# Redesigning a minibinder for the Argonaute-2 PAZ domain

The starting design is a helical minibinder of 86 residues that rests its third and fourth helices and its tail against the PAZ domain of human Argonaute-2. Every structure and every shift in binding described here is computed, not measured.

Target: PVIEFVCEVLDFKSIEEQQKPLTDSQRVKFTKEIKGLKVEITHCGQMKRKYRVCNVTRRPASHQTFPLQQESGQTVECTVAQYFKDRHKLVLRYPHLPCLQVGQEQKHTYLPLEVCNIVA

Starting binder: SEERELRRYIRELERLDPRNPRRNRRELMRIVREFVRVARRFGRRNFRRAIRYLKEFRIILYRRYGDFFEDLLDEVWDVLQKYQPP

Modelled complex:
């Protein structure tokens, strides 16, 4: 799991040690270690799409927004945390942690750390 | 109509014999490509129903072939992600 990977990289005994957003130094260190790795999502049942990590967001999941296309064709900004609550009925356990940015940068695909596993 | 085309491609996907997946590569590529093309067009006019067809197609493709055609699954998923990000 990516959460366990964060703990290993940043020398936490458990993720509960970090109740605040990561410092810039912590985020940069984590980014260096996870950039380029493949992850798979865990929150869509048997459909476990894999992505390559291209970046780690500066903002935590509670504040990182992305453009969400509405049924009307209009686009609204939605935070990652709110999207997971509304669409996936999943209240993030670690909304203060950053997201992984995956796939093509211009597509703004952001995943909370807690729904990702590192894969080979 | 676009809706009828989407249903036709779903039926074509279902008719293929999955026991020898490598033999189906060329035909699956055609089916996926055409399905995606029509789904993009239909989605501009009918967002909700396009999502339903994309999900149905993705589920069938995965159930029959698993990760064997990950690239084709990704093509379908890329279109679906425009409407429903992961």
């Amino acid at each position: 799991p990516v959460i366990e990977f964060v703990c290993e990289v940043l020398d936490f005994k458990s993720i509960e040690e970090q109740q605040k957003p990561l410092t810039d130094s912590q985020r940069v260190k984590f980014t260096k270690e996870i950039k380029g790795l493949k992850v798979e999502i865990t929150h869509c049942g048997q459909m476990k799409r894999k992505y390559r990590v291209c970046n780690v967001t500066r903002r935590p999941a509670s504040h990182q927004t992305f453009p969400l296309q509405q049924e009307s064709g209009q686009t609204v900004e939605c935070t990652v945390a709110q999207y997971f609550k509304d669409r996936h009925k999943l209240v993030l356990r670690y909304p203060h942690l950053p997201c992984l940015q995956v796939g093509q940068e211009q597509k703004h695909t952001y995943l909370p750390l807690e729904v990702c596993n590192i894969v080979a | 109509s676009e809706e009828r085309e989407l249903r036709r491609y779903i039926r074509e996907l279902e008719r293929l014999d999955p026991r020898n997946p490598r033999r189906n590569r060329r035909e699956l590529m055609r089916i996926v490509r055409e399905f995606v093309r029509v789904a993009r067009r239909f989605g501009r006019r009918n967002f909700r129903r396009a999502i339903r067809y994309l999900k149905e197609f993705r589920i069938i493709l995965y159930r029959r072939y698993g990760d064997f055609f990950e690239d084709l699954l990704d093509e379908v998923w890329d279109v679906l992600q425009k409407y429903q990000p992961p």

On binder helix 4, Trp77 lies against the target's Ile41, Met47 and Arg49, while Asp74 and Asp78 form salt bridges with that arginine. Helix 3 reaches target Gln46 and Met47 at one end and target Glu71 at the other. In the binder's tail, Pro85 nestles against target Phe66, Leu68 and Tyr83.

Each round changes residues of the best binder so far, called the baseline.

## Round 1: Asn46 to Asp, Tyr62 to Gln, Leu73 to Tyr, Gln81 to Glu

Tyr62 touches target Gln46 and Met47, and Gln81 hydrogen-bonds to target Arg49 and Tyr51. Asn46 and Leu73 make no steady contact. When these changes enter the baseline, predicted binding is essentially unchanged, so they are dropped.

Glu81 gains a salt bridge with target Arg49, but Gln62 only grazes target Gln46, and Asp46 and Tyr73 find no partner. Gains and losses may cancel.

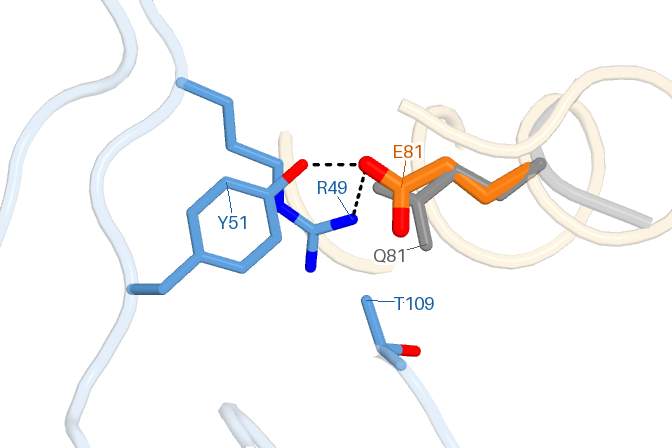
Gln81 to Glu near target Arg49 and Tyr51, with the old side chain gray, the new one orange and target residues blue. Throughout, dashed lines are the polar contacts of just the one model drawn; the text counts only contacts that most of the models share.

## Round 2: Trp77 to Tyr, Pro85 to Trp

Trp77 covers target Ile41, Met47 and Arg49, and Pro85 meets the hydrophobic patch around target Phe66. All told, this variant is predicted to bind far more weakly and is discarded.

No reliable bound structure emerges. Tryptophan may be too bulky for the proline's site, though the two changes cannot be separated here.

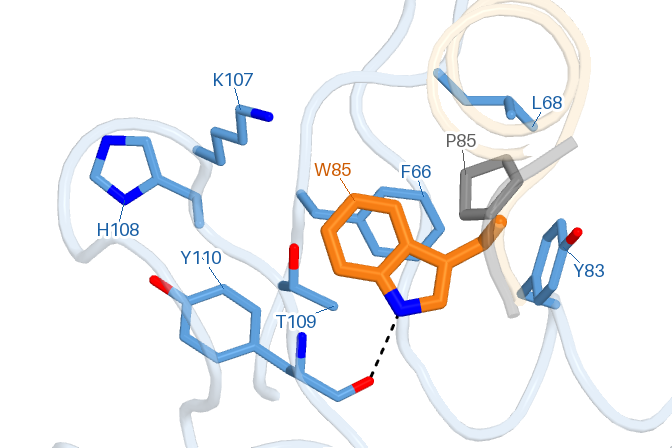
Pro85 to Trp near target Phe66, Leu68 and Tyr83.

## Round 3: Glu2 to Asp, Asp74 to Asn, Trp77 to Phe

Glu2 has no target partner, Asp74 pairs with target Arg49, and Trp77 hydrogen-bonds to target Tyr51. Introduced into the baseline, the changes probably produce a loss in predicted binding, and none is kept.

Asn74 gives up the salt bridge. Phe77 still touches target Met47 and Arg49 but loses Ile41 and, lacking a ring NH, the bond to Tyr51. Either change could contribute.

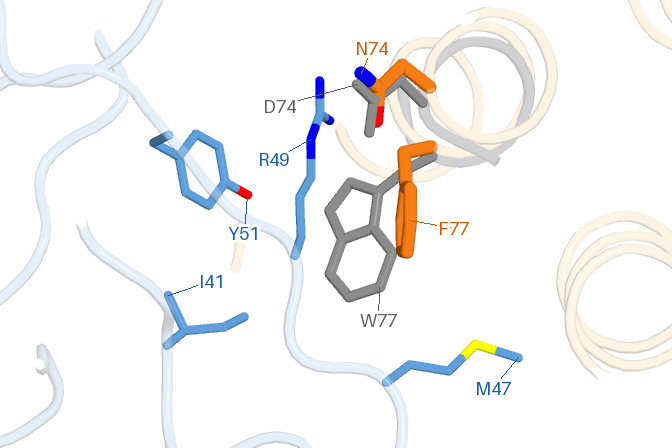
Trp77 to Phe and Asp74 to Asn near target Ile41, Met47, Arg49 and Tyr51.

## Round 4: Phe47 to Arg, Tyr62 to Gln, Trp77 to Tyr, Gln84 to Phe

Phe47 lies along target Gln69 through Glu71, Tyr62 and Trp77 both touch target Met47, and Gln84 hydrogen-bonds to target Arg87. According to the prediction, the variant binds about as well as the baseline, which stays.

Binder Arg47 and Gln62 largely disengage, while Tyr77 rests on target Arg49 and Phe84 on target Arg87. A new salt bridge from binder Glu70 to target Lys38 may help compensate. In this company, tyrosine seems tolerable at position 77.

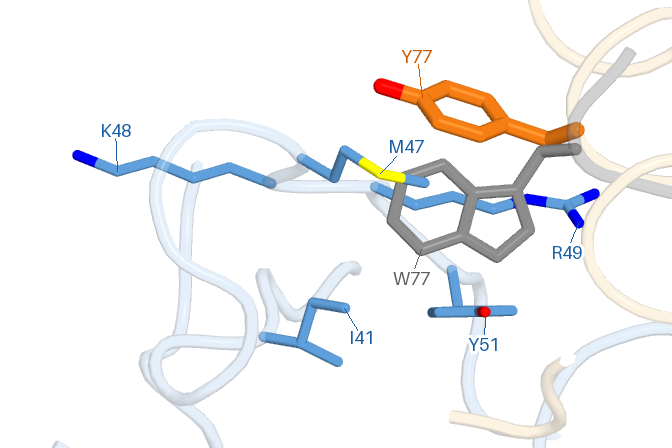
Trp77 to Tyr near target Ile41, Met47 and Arg49.

## Round 5: Lys55 to Asp, Gln84 to Gly

Lys55 sits near the like charge of target Arg87, the hydrogen-bond partner of Gln84. Adding these changes is expected to make binding far weaker, so the baseline stands.

The binder cannot be placed with confidence, leaving no contacts to explain why. Aspartate ought to ease the repulsion, but glycine removes a bonding side chain and may loosen the tail.

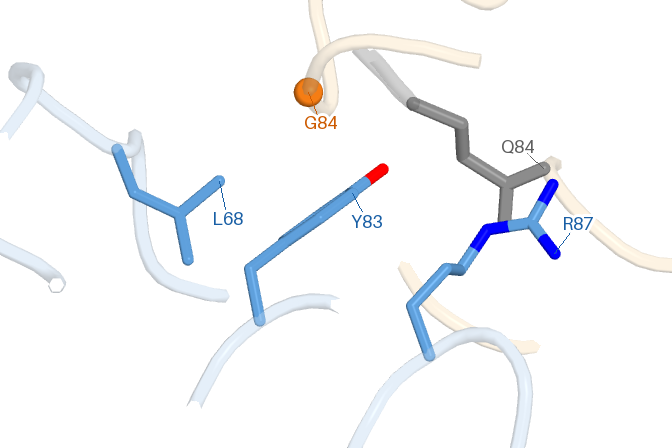
Gln84 to Gly near target Leu68, Tyr83 and Arg87.

## Round 6: Arg58 to Ile, Tyr62 to Gln, Val76 to Ala

Arg58 and Tyr62 lean on target Met47, and Tyr62 also bonds to the backbone of target Gln46. Val76 makes no lasting contact. The binder with these changes is predicted to outbind the baseline by a wide margin and replaces it.

Ile58 meets target Met47, now joined by binder Lys55 and Ile59. Gln62 hydrogen-bonds to the backbone of target Lys48, and binder Glu70 pairs with target Lys38. A more hydrophobic seat for the methionine plausibly helps. Gln62 came with no net gain in rounds 1 and 4, so any benefit from it may depend on its neighbors.

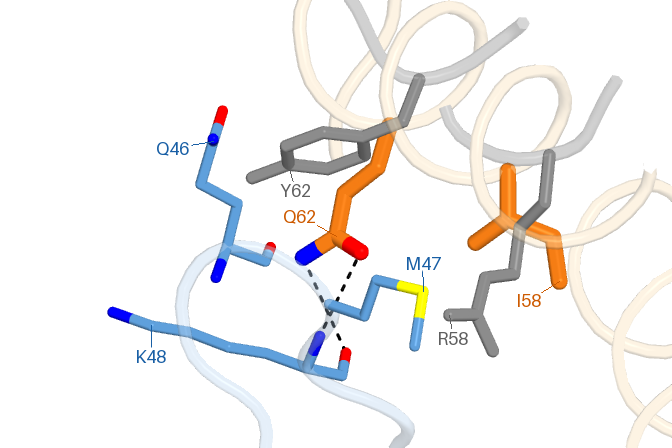
Tyr62 to Gln and Arg58 to Ile near target Gln46, Met47 and Lys48.

## Round 7: Lys55 to Phe, Ile58 to Arg, Glu70 to Asp, Asp78 to Glu

Lys55 and Ile58 touch target Met47, Glu70 pairs with target Lys38, and Asp78 with target Arg49 and Lys107. When the changes are introduced, predicted binding falls sharply, and they are set aside.

There is no trustworthy structure to inspect. Disturbing the methionine's seat could be responsible, as could altering the reach of the acidic side chains.

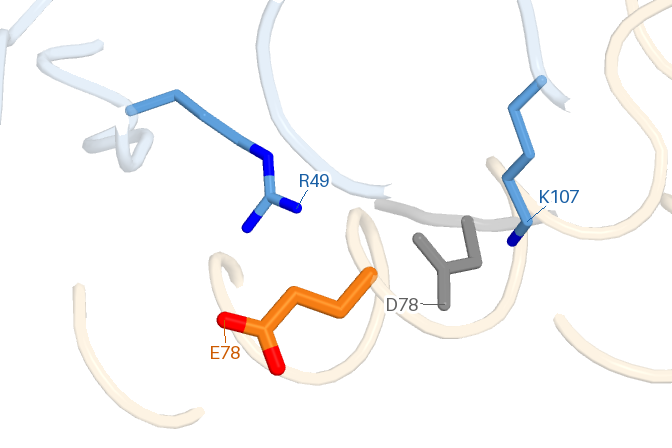
Asp78 to Glu near target Arg49 and Lys107.

## Round 8: Arg63 to Thr, Asp67 to Lys, Gln81 to Trp, Lys82 to Tyr

Arg63 hydrogen-bonds to target Gln46, Asp67 pairs with target Lys50, Gln81 bonds to target Arg49 and Tyr51, and Lys82 brushes target Gln69. Overall, the variant is computed to bind far more weakly and is rejected.

Trp81 keeps a bond to target Tyr51 and Tyr82 gains one to target Gln69, but Thr63 and Lys67 lose their partners. Putting a positive charge near target Lys50 is one likely cost.

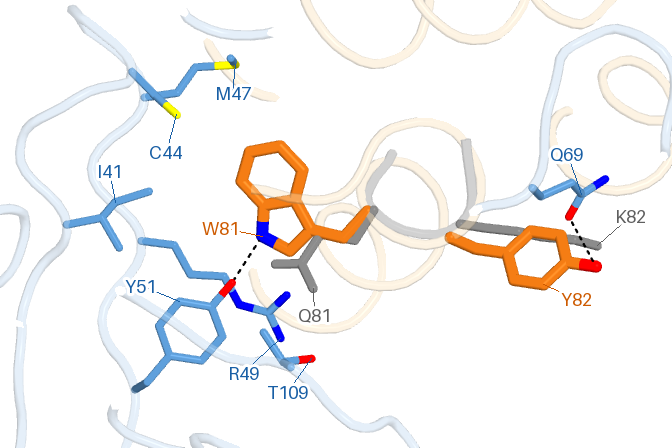
Gln81 to Trp and Lys82 to Tyr near target Arg49, Tyr51 and Gln69.

## Round 9: Leu16 to Val, Arg49 to Leu, Asp74 to Asn

The binder's Leu16 and Arg49 have no steady target contact, while Asp74 pairs with the target's own Arg49. Together, the changes produce a probable loss in modelled binding, so the baseline holds.

Asn74 trades the salt bridge for a hydrogen bond, and binder Arg48 loses its salt bridge to target Glu71. Reduced charge pairing may be the reason.

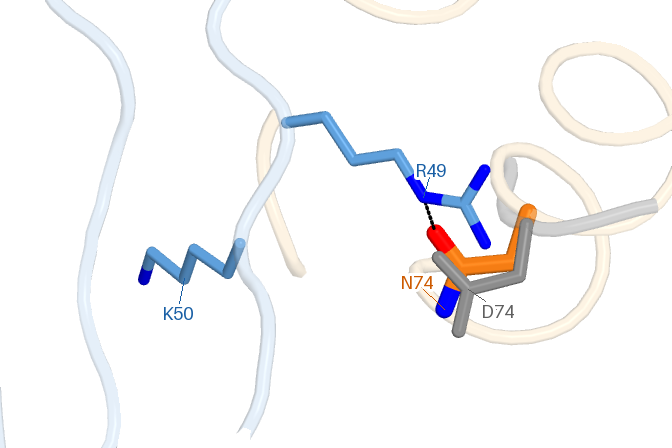
Asp74 to Asn near target Arg49 and Lys50.

## Round 10: Leu73 to Tyr, Asp74 to Asn

Leu73 has no regular partner, and Asp74 forms its salt bridge with target Arg49. The prediction has this variant binding better than the baseline, and both changes carry forward.

Asn74 again hydrogen-bonds to target Arg49. Tyr73 and binder Trp77 now both lie against target Lys48 and bond to its backbone. Since the earlier Asn74 variants probably lost ground, tyrosine is the likelier contributor. Yet Tyr73 made no steady contact in round 1, so context appears to matter.

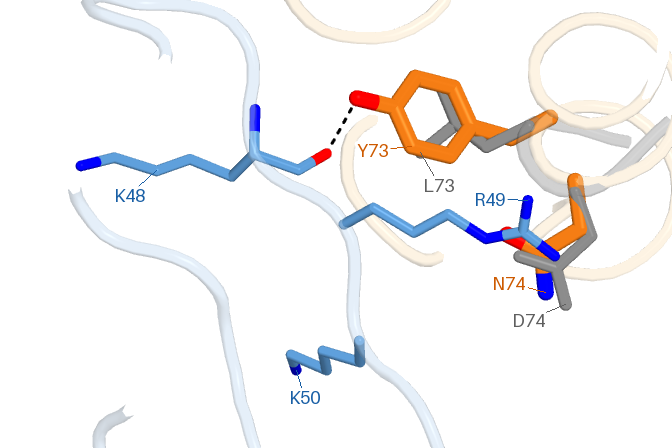
Asp74 to Asn and Leu73 to Tyr near target Lys48, Arg49 and Lys50.

## Round 11: Val38 to Ala, Phe69 to Asn

Neither Val38, in helix 2, nor Phe69, in a loop, steadily touches the target. Adding these changes is expected to make little difference to binding, and they are not retained.

The replacements also stay clear of the target, which likely explains the result.

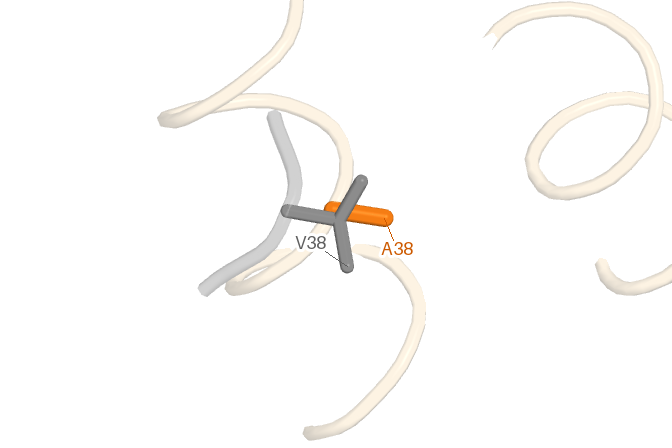
Val38 to Ala, with no target residue close enough to draw.

## Round 12: Trp77 to Glu, Gln81 to Ser

Trp77 spans target Ile41, Met47, Lys48 and Arg49, and Gln81 bonds to target Arg49 and Tyr51. The changed binder is predicted to fall far short of the baseline and is dropped.

Glu77 forms a salt bridge with target Arg49 but loses the ring's other contacts. Ser81 scarcely reaches its partners, and binder Gln62 loses its bonds to the target backbone. An added charge pair apparently cannot replace so much packing and hydrogen bonding.

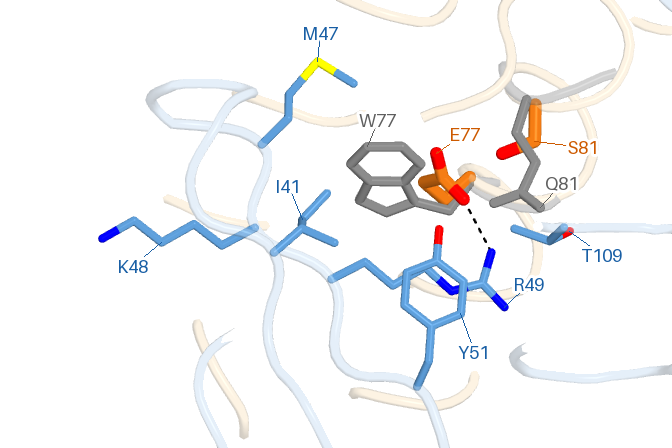
Trp77 to Glu and Gln81 to Ser near target Met47, Arg49 and Tyr51.

## Round 13: Asn46 to Asp, Arg49 to Leu, Tyr65 to Phe, Gln81 to Glu

Of these binder residues, only Gln81 engages the target, at Arg49 and Tyr51. Introduced together, the changes produce no net shift in predicted binding, and the baseline remains.

Glu81 makes a salt bridge with target Arg49, but binder Trp77 loses target Ile41 and its bond to the target Lys48 backbone, perhaps offsetting the gain.

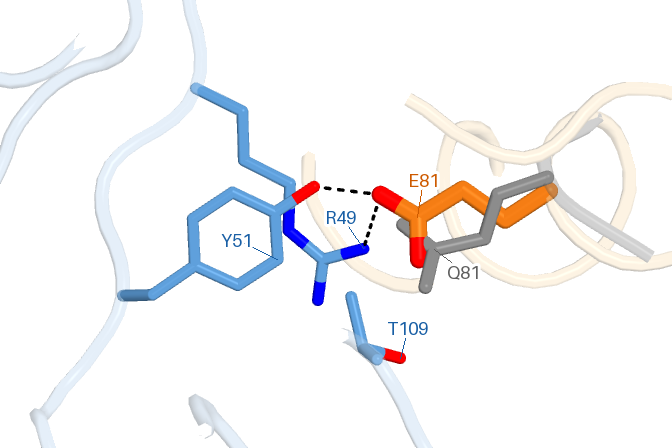
Gln81 to Glu near target Arg49, Tyr51 and Thr109.

## Round 14: Val36 to Arg, Leu61 to Phe, Glu75 to Arg, Gln81 to Glu

Val36, Leu61 and Glu75 lack steady contacts, while Gln81 bonds to target Arg49 and Tyr51. According to the prediction, this variant binds slightly better, and it becomes the baseline.

Glu81 pairs with target Arg49 and bonds to target Tyr51, this time with no contacts lost elsewhere. That may explain the edge, although the other changes, still away from the target, could act indirectly.

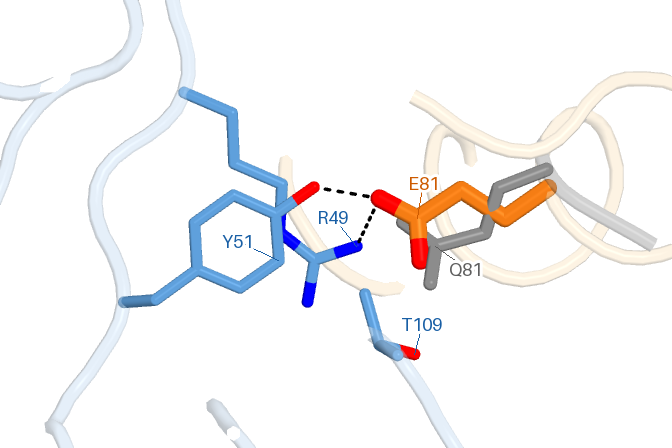
Gln81 to Glu beside target Arg49, Tyr51 and Thr109.

## The final design

The round 14 design is the best overall and is predicted to bind far better than the start. It carries Ile58, Gln62 and Ala76 from round 6, Tyr73 and Asn74 from round 10, and Arg36, Phe61, Arg75 and Glu81 from round 14.

Final binder: SEERELRRYIRELERLDPRNPRRNRRELMRIVREFRRVARRFGRRNFRRAIRYLKEFIIIFQRRYGDFFEDLYNRAWDVLEKYQPP

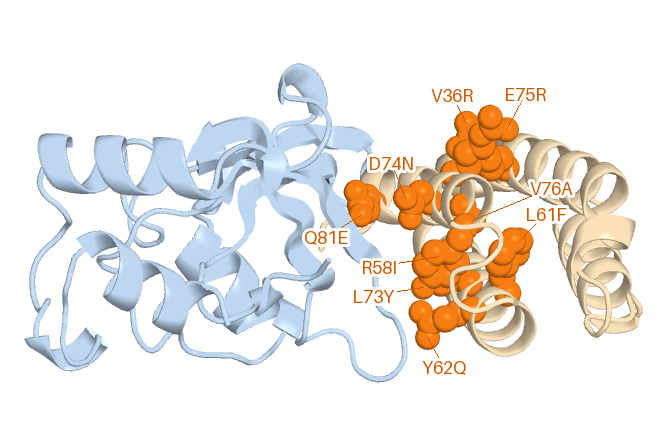
The final complex, with the target pale blue, the binder pale orange and side chains that differ from the start as orange spheres.

## What this target wants from a binder

The predictions favor a binder that surrounds the target's Gln46 to Tyr51 stretch. Hydrophobic side chains at binder positions 58 and 59 cradle target Met47, while hydrogen-bonding ones at 62, 73 and 77 engage the nearby backbone. Position 77 suits a large aromatic ring, with tryptophan making the broadest contact.

Around this center, the predictions favor acids at binder positions 67, 70, 78 and 81, facing the target's Lys50, Lys38, Lys107 and Arg49. Neutral Asn74 is accommodated alongside Tyr73. The best design also keeps Arg48 against target Glu71, Pro85 on the target's Phe66 patch, and Pro86 against target Thr109 and Leu111.

Because the changes came in groups, the warnings are inferences. The predictions argue against putting Glu77 and Ser81 in place of larger residues, reversing the charge at 67, disturbing helix 3 around target Met47 while resizing the acids at 70 and 78, and placing glycine at 84 or tryptophan at 85.